# Mutations at the interface of a minibinder with a DUF4404 family protein

The surface covered by the binder was a mostly helical stretch in the C-terminal half of the target, a DUF4404 family protein from Nevskiaceae, plus an arginine near its N-terminus. It presented a hydrophobic patch bordered by charged and polar side chains, which the 71-residue binder met with two helices.

Target sequence: MDRQRLHQDLTELRQELEGLPTDAEARQRLLALIRRIETRLDVPSAAESRESLVGGIDEAIAEFEVEHPRAALLLQRIVHTLSSMGI

Starting binder: STRRRIEQILSAYAFLNGLMPELLEGRAEARRRGDAADAAFYERLIKRAERFYGYGDRPLPRELERLLAEQ

Here is the predicted structure of the unmutated complex.
Amino acid sequence: MDRQRLHQDLTELRQELEGLPTDAEARQRLLALIRRIETRLDVPSAAESRESLVGGIDEAIAEFEVEHPRAALLLQRIVHTLSSMGI
Amino acid sequence: STRRRIEQILSAYAFLNGLMPELLEGRAEARRRGDAADAAFYERLIKRAERFYGYGDRPLPRELERLLAEQ
């Protein structure tokens, strides 16, 4: 089920945060992004548009793809899963 | 460490082997139902994911080769 897969991917993404370097700003940006995704999943009338959220995910993918490629790939799967759910 | 970085890159490749078929199927489904915008969305994801495969002058495949040569 897409919701269960998405939850598993977000859990894995949180685990990737533990491996990030001492750059606290990058970690905080990814944490904030995870919370934005969870809010859209949990709040039917979430204020943030799908387009805004996907744009933020695209920026994170570009930010992390060289130094943290698994996190970037997890974010790509999350974008795909969100699209398949109509979110 | 060099070993940690090699493990990170190999882990990313393993993940990618599972992801790429899903993206290709997503594009194929969008094309079958005539959804050009959704097909373009998947094309962008596919192109981004292809950066991790070892074709041409890609950063991660080149980095992996360099690290393995140091072993």
């Amino acid at each position: 089920m897409d919701r269960q897969r998405l939850h598993q991917d977000l859990t894995e993404l949180r685990q990737e945060l533990e491996g990030l370097p001492t750059d606290a700003e990058a970690r905080q940006r990814l944490l904030a992004l995870i919370r934005r995704i969870e809010t859209r999943l949990d709040v039917p009338s979430a204020a943030e548009s799908r387009e805004s959220l996907v744009g933020g995910i695209d920026e994170a993918i570009a930010e992390f793809e060289v130094e943290h490629p698994r996190a970037a790939l997890l974010l790509q799967r999350i974008v795909h899963t969100l699209s398949s759910m109509g979110i | 460490s060099t070993r940690r970085r090699i493990e990170q890159i190999l882990s990313a490749y393993a993940f990618l082997n599972g992801l790429m078929p899903e993206l290709l199927e997503g594009r194929a489904e969008a094309r079958r139902r005539g959804d050009a915008a959704d097909a373009a969305f998947y094309e962008r994801l596919i192109k981004r994911a292809e950066r991790f495969y070892g074709y041409g002058d890609r950063p991660l495949p080149r980095e992996l080769e360099r690290l393995l040569a140091e072993q």

All structures and effects on binding described here were computed, not measured. Each step mutated the reference, meaning the best binder so far, and was compared with it.

## The leucine patch and its rim

Step 1 changed glutamine 8 to methionine, phenylalanine 15 to threonine and phenylalanine 41 to methionine. Put simply, the binder was predicted to stick much less tightly. In the reference, Gln8 only grazed the target, but Phe15, in the first helix, lay against target Leu73, Leu74 and Arg77, and Phe41, in the second, against target Val79 and Ser83. The variant could not be placed reliably, perhaps for lack of these rings.

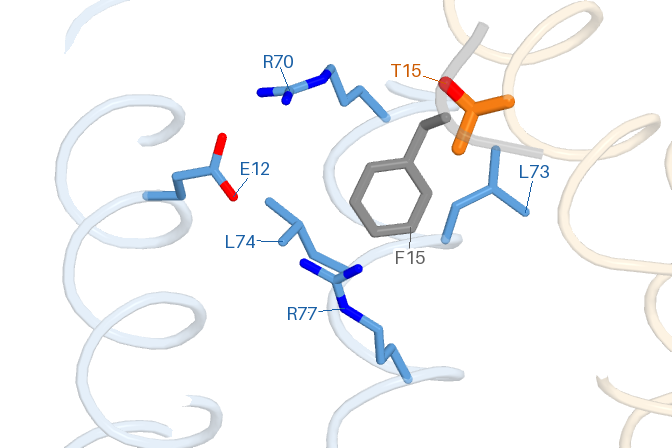
Phenylalanine 15 to threonine on the reference pose, near target Leu73, Leu74 and Arg77, with the old side chain gray, the new one orange and target residues blue. Each close-up shows one of several predicted models, with close polar atoms joined by dashes; the description keeps to bonds found in a majority of the models.

In step 2, the serine 11 to tyrosine and alanine 49 to leucine variant showed greatly reduced predicted binding. Binder Ser11 had hydrogen-bonded to target Arg70, and binder Ala49 had brushed target Gln76. No dependable complex emerged, and either larger side chain may have crowded the interface.

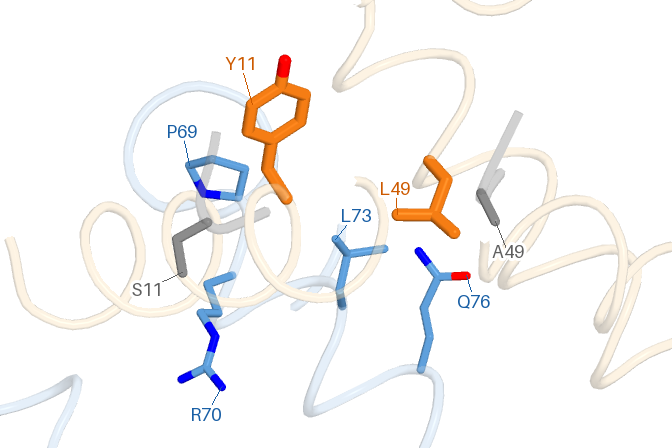
Serine 11 to tyrosine and alanine 49 to leucine on the reference pose, near target Arg70 and Gln76.

For step 3, phenylalanine 15 to tyrosine, leucine 16 to valine and aspartate 38 to glutamate, predicted binding was far lower. Binder Phe15 and Leu16 had shared target Leu73, while binder Asp38 skimmed target Ser83. The binding mode became uncertain, possibly because a hydroxyl and a shorter side chain suited the leucine patch poorly.

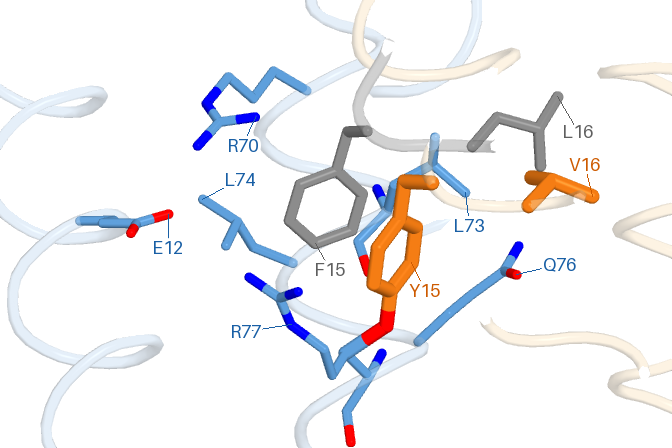
Phenylalanine 15 to tyrosine and leucine 16 to valine, near target Leu73, Leu74 and Arg77.

Step 4, glutamine 8 to asparagine, phenylalanine 15 to histidine and leucine 19 to tryptophan, was expected to loosen binding greatly. The variant had no reliable placement. Histidine offered the target's leucines a more polar ring, and tryptophan may have been too bulky where binder Leu19 had rested on target Arg77.

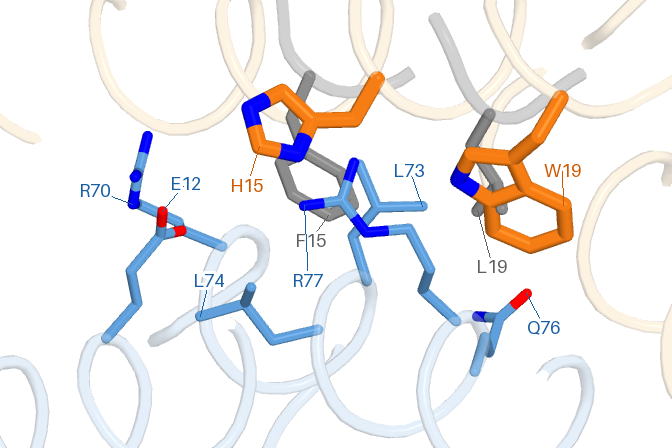
Phenylalanine 15 to histidine and leucine 19 to tryptophan, near target Leu73 and Arg77.

In step 5, the phenylalanine 15 to leucine and phenylalanine 52 to tyrosine variant showed sharply reduced computed binding. Binder Phe52, in the second helix, had covered target Glu65, Pro69 and Leu73. Both mutations were conservative, yet the arrangement became uncertain, suggesting that hydrophobic character alone was not enough here.

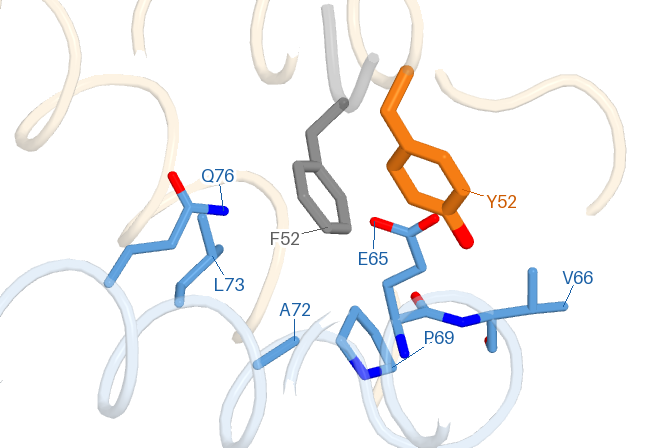
Phenylalanine 52 to tyrosine on the reference pose, near target Glu65, Pro69 and Leu73.

## Polar contacts and their hydrophobic neighbors

For step 6, glutamate 22 to alanine and arginine 48 to lysine, modelled binding was much lower. Binder Glu22 had formed a salt bridge with target Arg5. Binder Arg48 had formed one with target Asp58 while lying along target Ile61 and Gln76. Alanine removed a charge, and lysine lacked arginine's broad guanidinium group. Either could explain why no dependable complex formed.

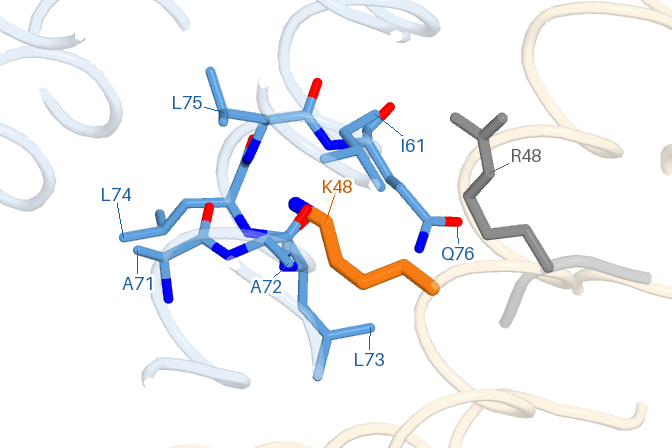
Arginine 48 to lysine on the reference pose, near target Ile61 and Gln76.

Step 7 changed phenylalanine 15 to leucine, glutamate 22 to lysine and leucine 45 to valine, and the binder was predicted to hold far less tightly. Its position was unresolved. Lysine could repel target Arg5, and the smaller side chains might fall short of the leucine patch and of target Val79, which binder Leu45 had touched.

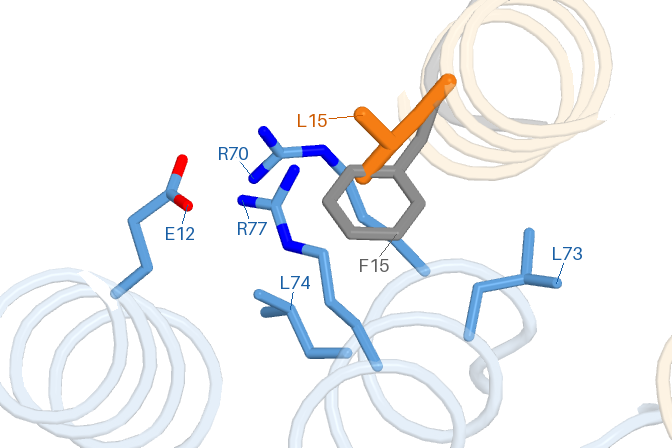
Phenylalanine 15 to leucine on the reference pose, near target Leu73, Leu74 and Arg77.

In step 8, the serine 11 to aspartate and alanine 12 to aspartate variant showed greatly reduced predicted binding. The original residues had contacted target Arg70 and Pro69, respectively. Acids near an arginine might seem complementary, but no trustworthy pose resulted. Losing the serine's hydrogen bond or placing like charges side by side may have been responsible.

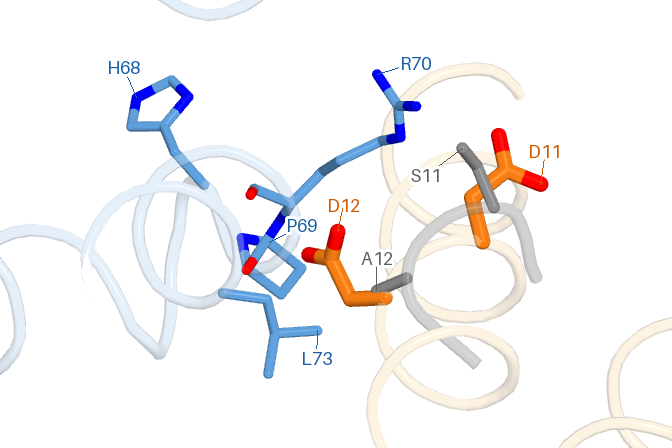
Serine 11 to aspartate and alanine 12 to aspartate on the reference pose, near target Pro69 and Arg70.

For step 9, phenylalanine 15 to methionine and leucine 16 to serine, expected binding was far lower. A flexible chain and a small polar group replaced residues that had covered target Leu73, and the complex became ill defined. Every replacement of binder Phe15 had fared badly, although none was tested alone.

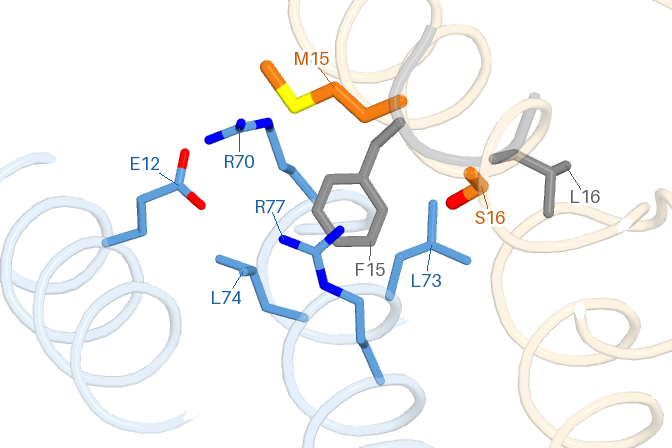
Phenylalanine 15 to methionine and leucine 16 to serine on the reference pose, near target Leu73 and Leu74.

Step 10, leucine 19 to valine and phenylalanine 52 to isoleucine, was predicted to weaken the hold greatly. The variant could not be positioned with confidence. These smaller, beta-branched residues favor helices less and may have lost touch with target Arg77 and Pro69, respectively.

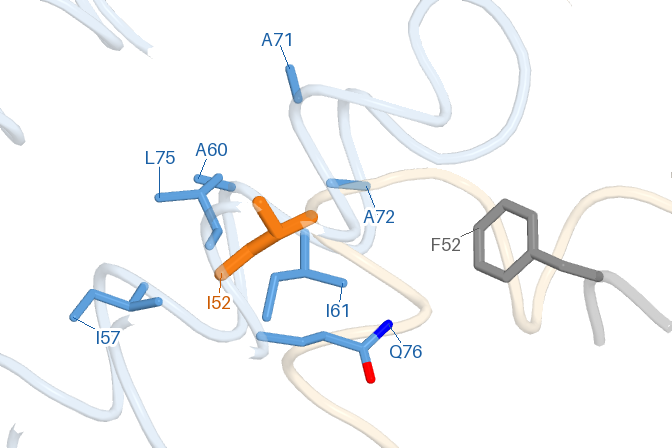
Phenylalanine 52 to isoleucine on the reference pose, near target Ile61, Ala72 and Gln76.

## Around target His80 and Arg70

In step 11, the leucine 19 to tyrosine, tyrosine 55 to leucine and proline 59 to alanine variant showed improved predicted binding. Whereas Leu19 had reached only target Arg77, Tyr19 lay against target Gln76, Arg77 and His80 and hydrogen-bonded to His80. A ring with a hydroxyl plausibly suited this partly polar surface. Binder positions 55 and 59 made no lasting contact before or after, so Tyr19 was the likeliest contributor, though it was not isolated.

Nearby, binder Phe41 gained contact with target His80 while binder Leu23 lost it. Binder Leu45 moved from target Val79 to Gln76, adding a backbone hydrogen bond. All three mutations entered the reference.

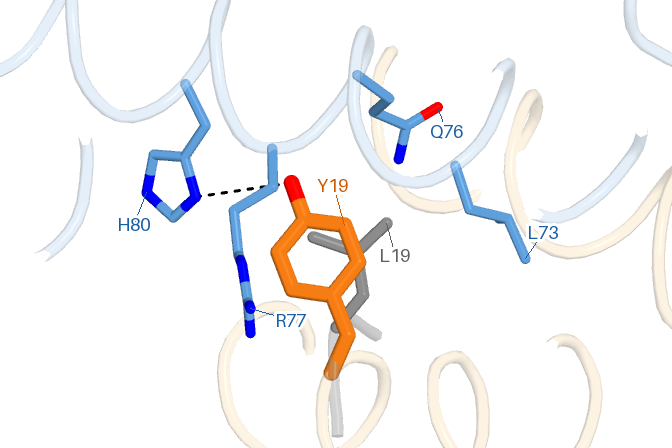
Leucine 19 to tyrosine, near target Gln76, Arg77 and His80.

For step 12, alanine 12 to tryptophan, tyrosine 42 to serine and phenylalanine 52 to methionine, computed binding was much lower. Binder Ala12 had sat against target Pro69 and Arg70, where tryptophan may not have fitted. The other mutations removed rings from target His80 and from the surface around target Leu73. No reliable pose remained.

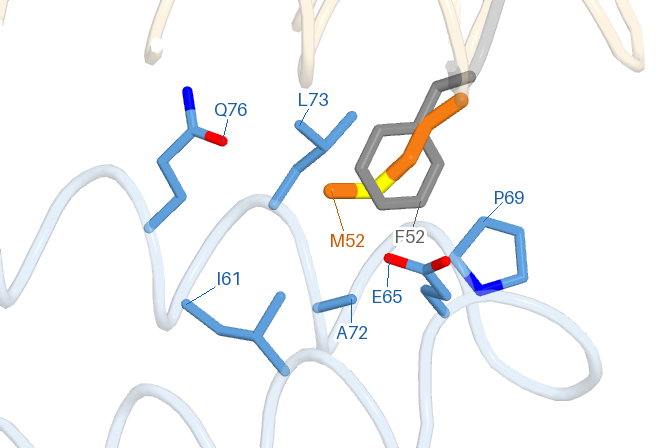
Phenylalanine 52 to methionine, near target Glu65, Pro69, Ala72 and Leu73.

Step 13 changed alanine 12 to aspartate and leucine 68 to arginine. Put simply, the binder was predicted to stick more tightly. Asp12 exchanged alanine's contacts with target Pro69 and Arg70 for a salt bridge to Arg70 and contact with target Leu73. Target Arg70 also gained a backbone hydrogen bond with binder Ser11 and contact with binder Phe15, while binder Arg5 lost its hydrogen bond to the backbone of target Val66.

Binder position 68 stayed off the interface, so the salt bridge was the probable cause. Unlike in step 8, Asp12 here had Ser11 beside it and the step 11 mutations in place. Both mutations were carried forward.

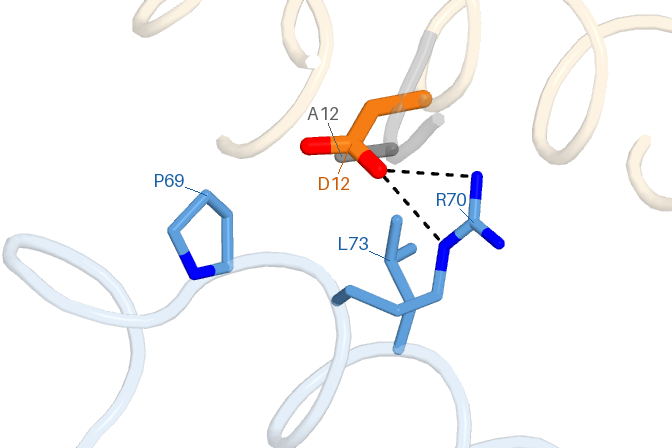
Alanine 12 to aspartate, near target Pro69, Arg70 and Leu73.

In step 14, the aspartate 12 to alanine, tyrosine 19 to leucine and tyrosine 42 to alanine variant showed greatly reduced modelled binding. It removed the acid paired with target Arg70 and the tyrosines hydrogen-bonded to target His80. Its placement became uncertain, consistent with these groups acting as anchors.

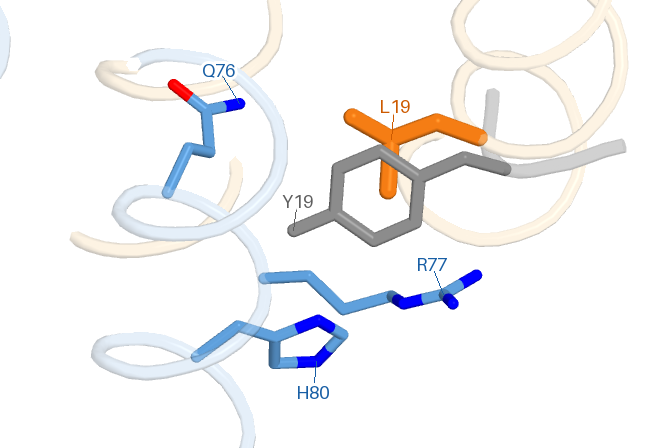
Tyrosine 19 to leucine on the reference pose, near target Gln76, Arg77 and His80.

For step 15, leucine 23 to lysine, tyrosine 42 to histidine and arginine 44 to leucine, predicted binding was far lower. In this reference, binder Leu23 again joined Tyr42 against target His80, while binder Arg44 grazed target Asp58. No dependable complex emerged, perhaps because a charge and a shorter ring fitted poorly around the target histidine.

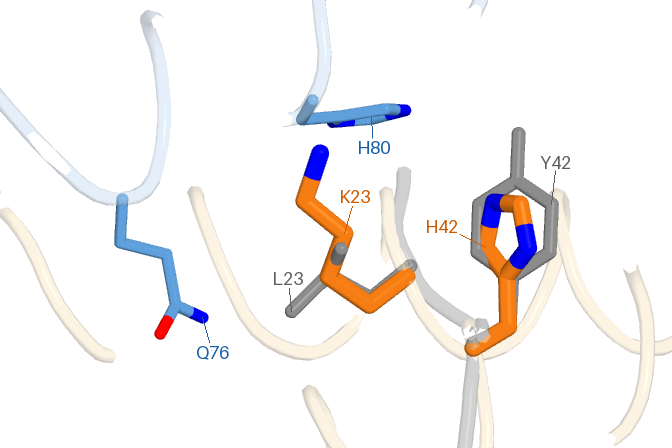
Leucine 23 to lysine and tyrosine 42 to histidine on the reference pose, near target Gln76 and His80.

## The edges of the interface

Step 16, glutamate 22 to valine, arginine 51 to leucine and leucine 55 to arginine, was expected to loosen binding greatly. Binder Leu55 had only skimmed the target, but binder Glu22 and Arg51 had formed salt bridges with target Arg5 and Glu65. Nonpolar replacements could not keep those pairings, which may explain the unresolved pose.

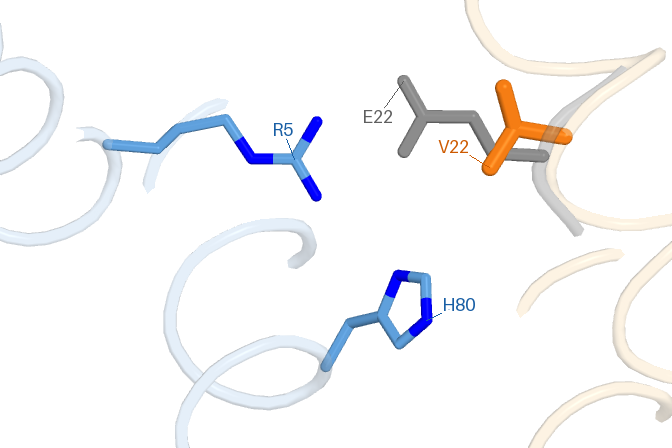
Glutamate 22 to valine on the reference pose, near target Arg5 and His80.

In step 17, the glutamate 29 to arginine and glycine 56 to leucine variant showed sharply reduced predicted binding. Neither binder position touched the target consistently before or after, so the contacts did not explain the result.

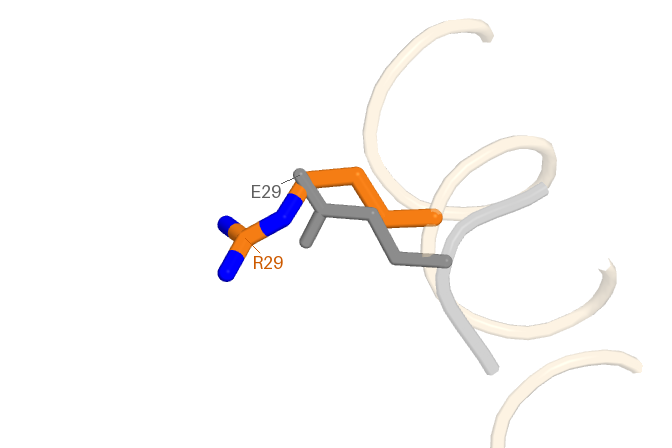
Glutamate 29 to arginine, with no target residue close enough to be drawn.

For step 18, leucine 55 to tyrosine and glycine 56 to leucine, computed binding was much lower. Leu55 had brushed target Glu65 and Val66, and neither new residue made a lasting contact. Binder Arg48 gained a salt bridge to target Glu65, and binder Phe52 reached target Arg70. However, the Ser11 backbone bond to target Arg70, the Asp12 contact with target Leu73 and the Tyr19 bond to target His80 disappeared. Steps 17 and 18 both replaced binder Gly56, whose backbone freedom may have mattered to the fold.

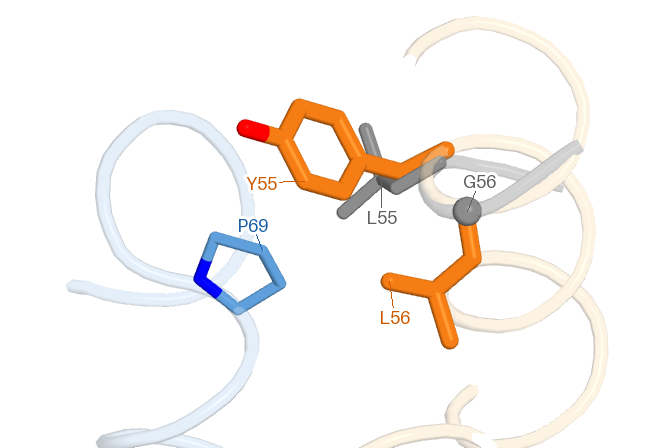
Leucine 55 to tyrosine and glycine 56 to leucine near target Pro69, with the old binder laid onto the new pose.

## The binding surface as a whole

The best design came from step 13 and differed from the start by Asp12, Tyr19, Leu55, Ala59 and Arg68. Its predicted binding was far better than that of the starting binder, and its interface was modelled with confidence.

Final binder: STRRRIEQILSDYAFLNGYMPELLEGRAEARRRGDAADAAFYERLIKRAERFYGLGDRALPRELERLRAEQ

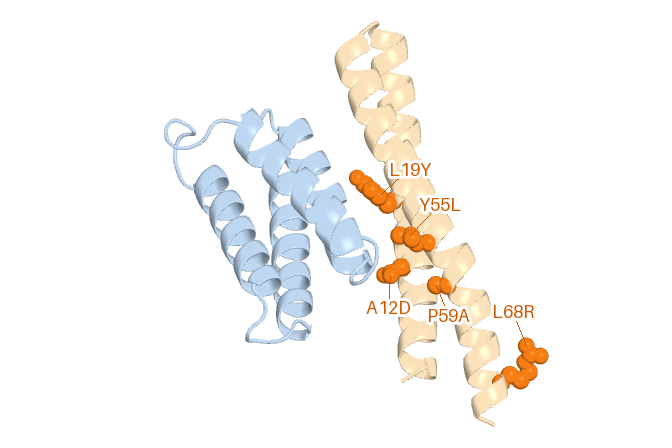
The whole final complex, with the target pale blue, the binder pale orange and side chains that differ from the start as orange spheres.

Because mutations came in groups, the preference at each position remained an inference. The predictions favored hydrophobic cover over target Leu73 from binder Phe15, Leu16 and Phe52, with phenylalanine kept at both aromatic positions. Around target Gln76, Arg77 and His80, they favored tyrosines at binder positions 19 and 42, supported by Leu23, Phe41 and Leu45. Target Arg70 was best met by binder Ser11 and Asp12, and target Arg5, Asp58 and Glu65 by the opposite charges of binder Glu22, Arg48 and Arg51.

The predictions argued against shrinking the hydrophobic side chains, removing salt bridges, placing bulky residues or paired acids at binder positions 11 and 12, and replacing binder Gly56 with leucine.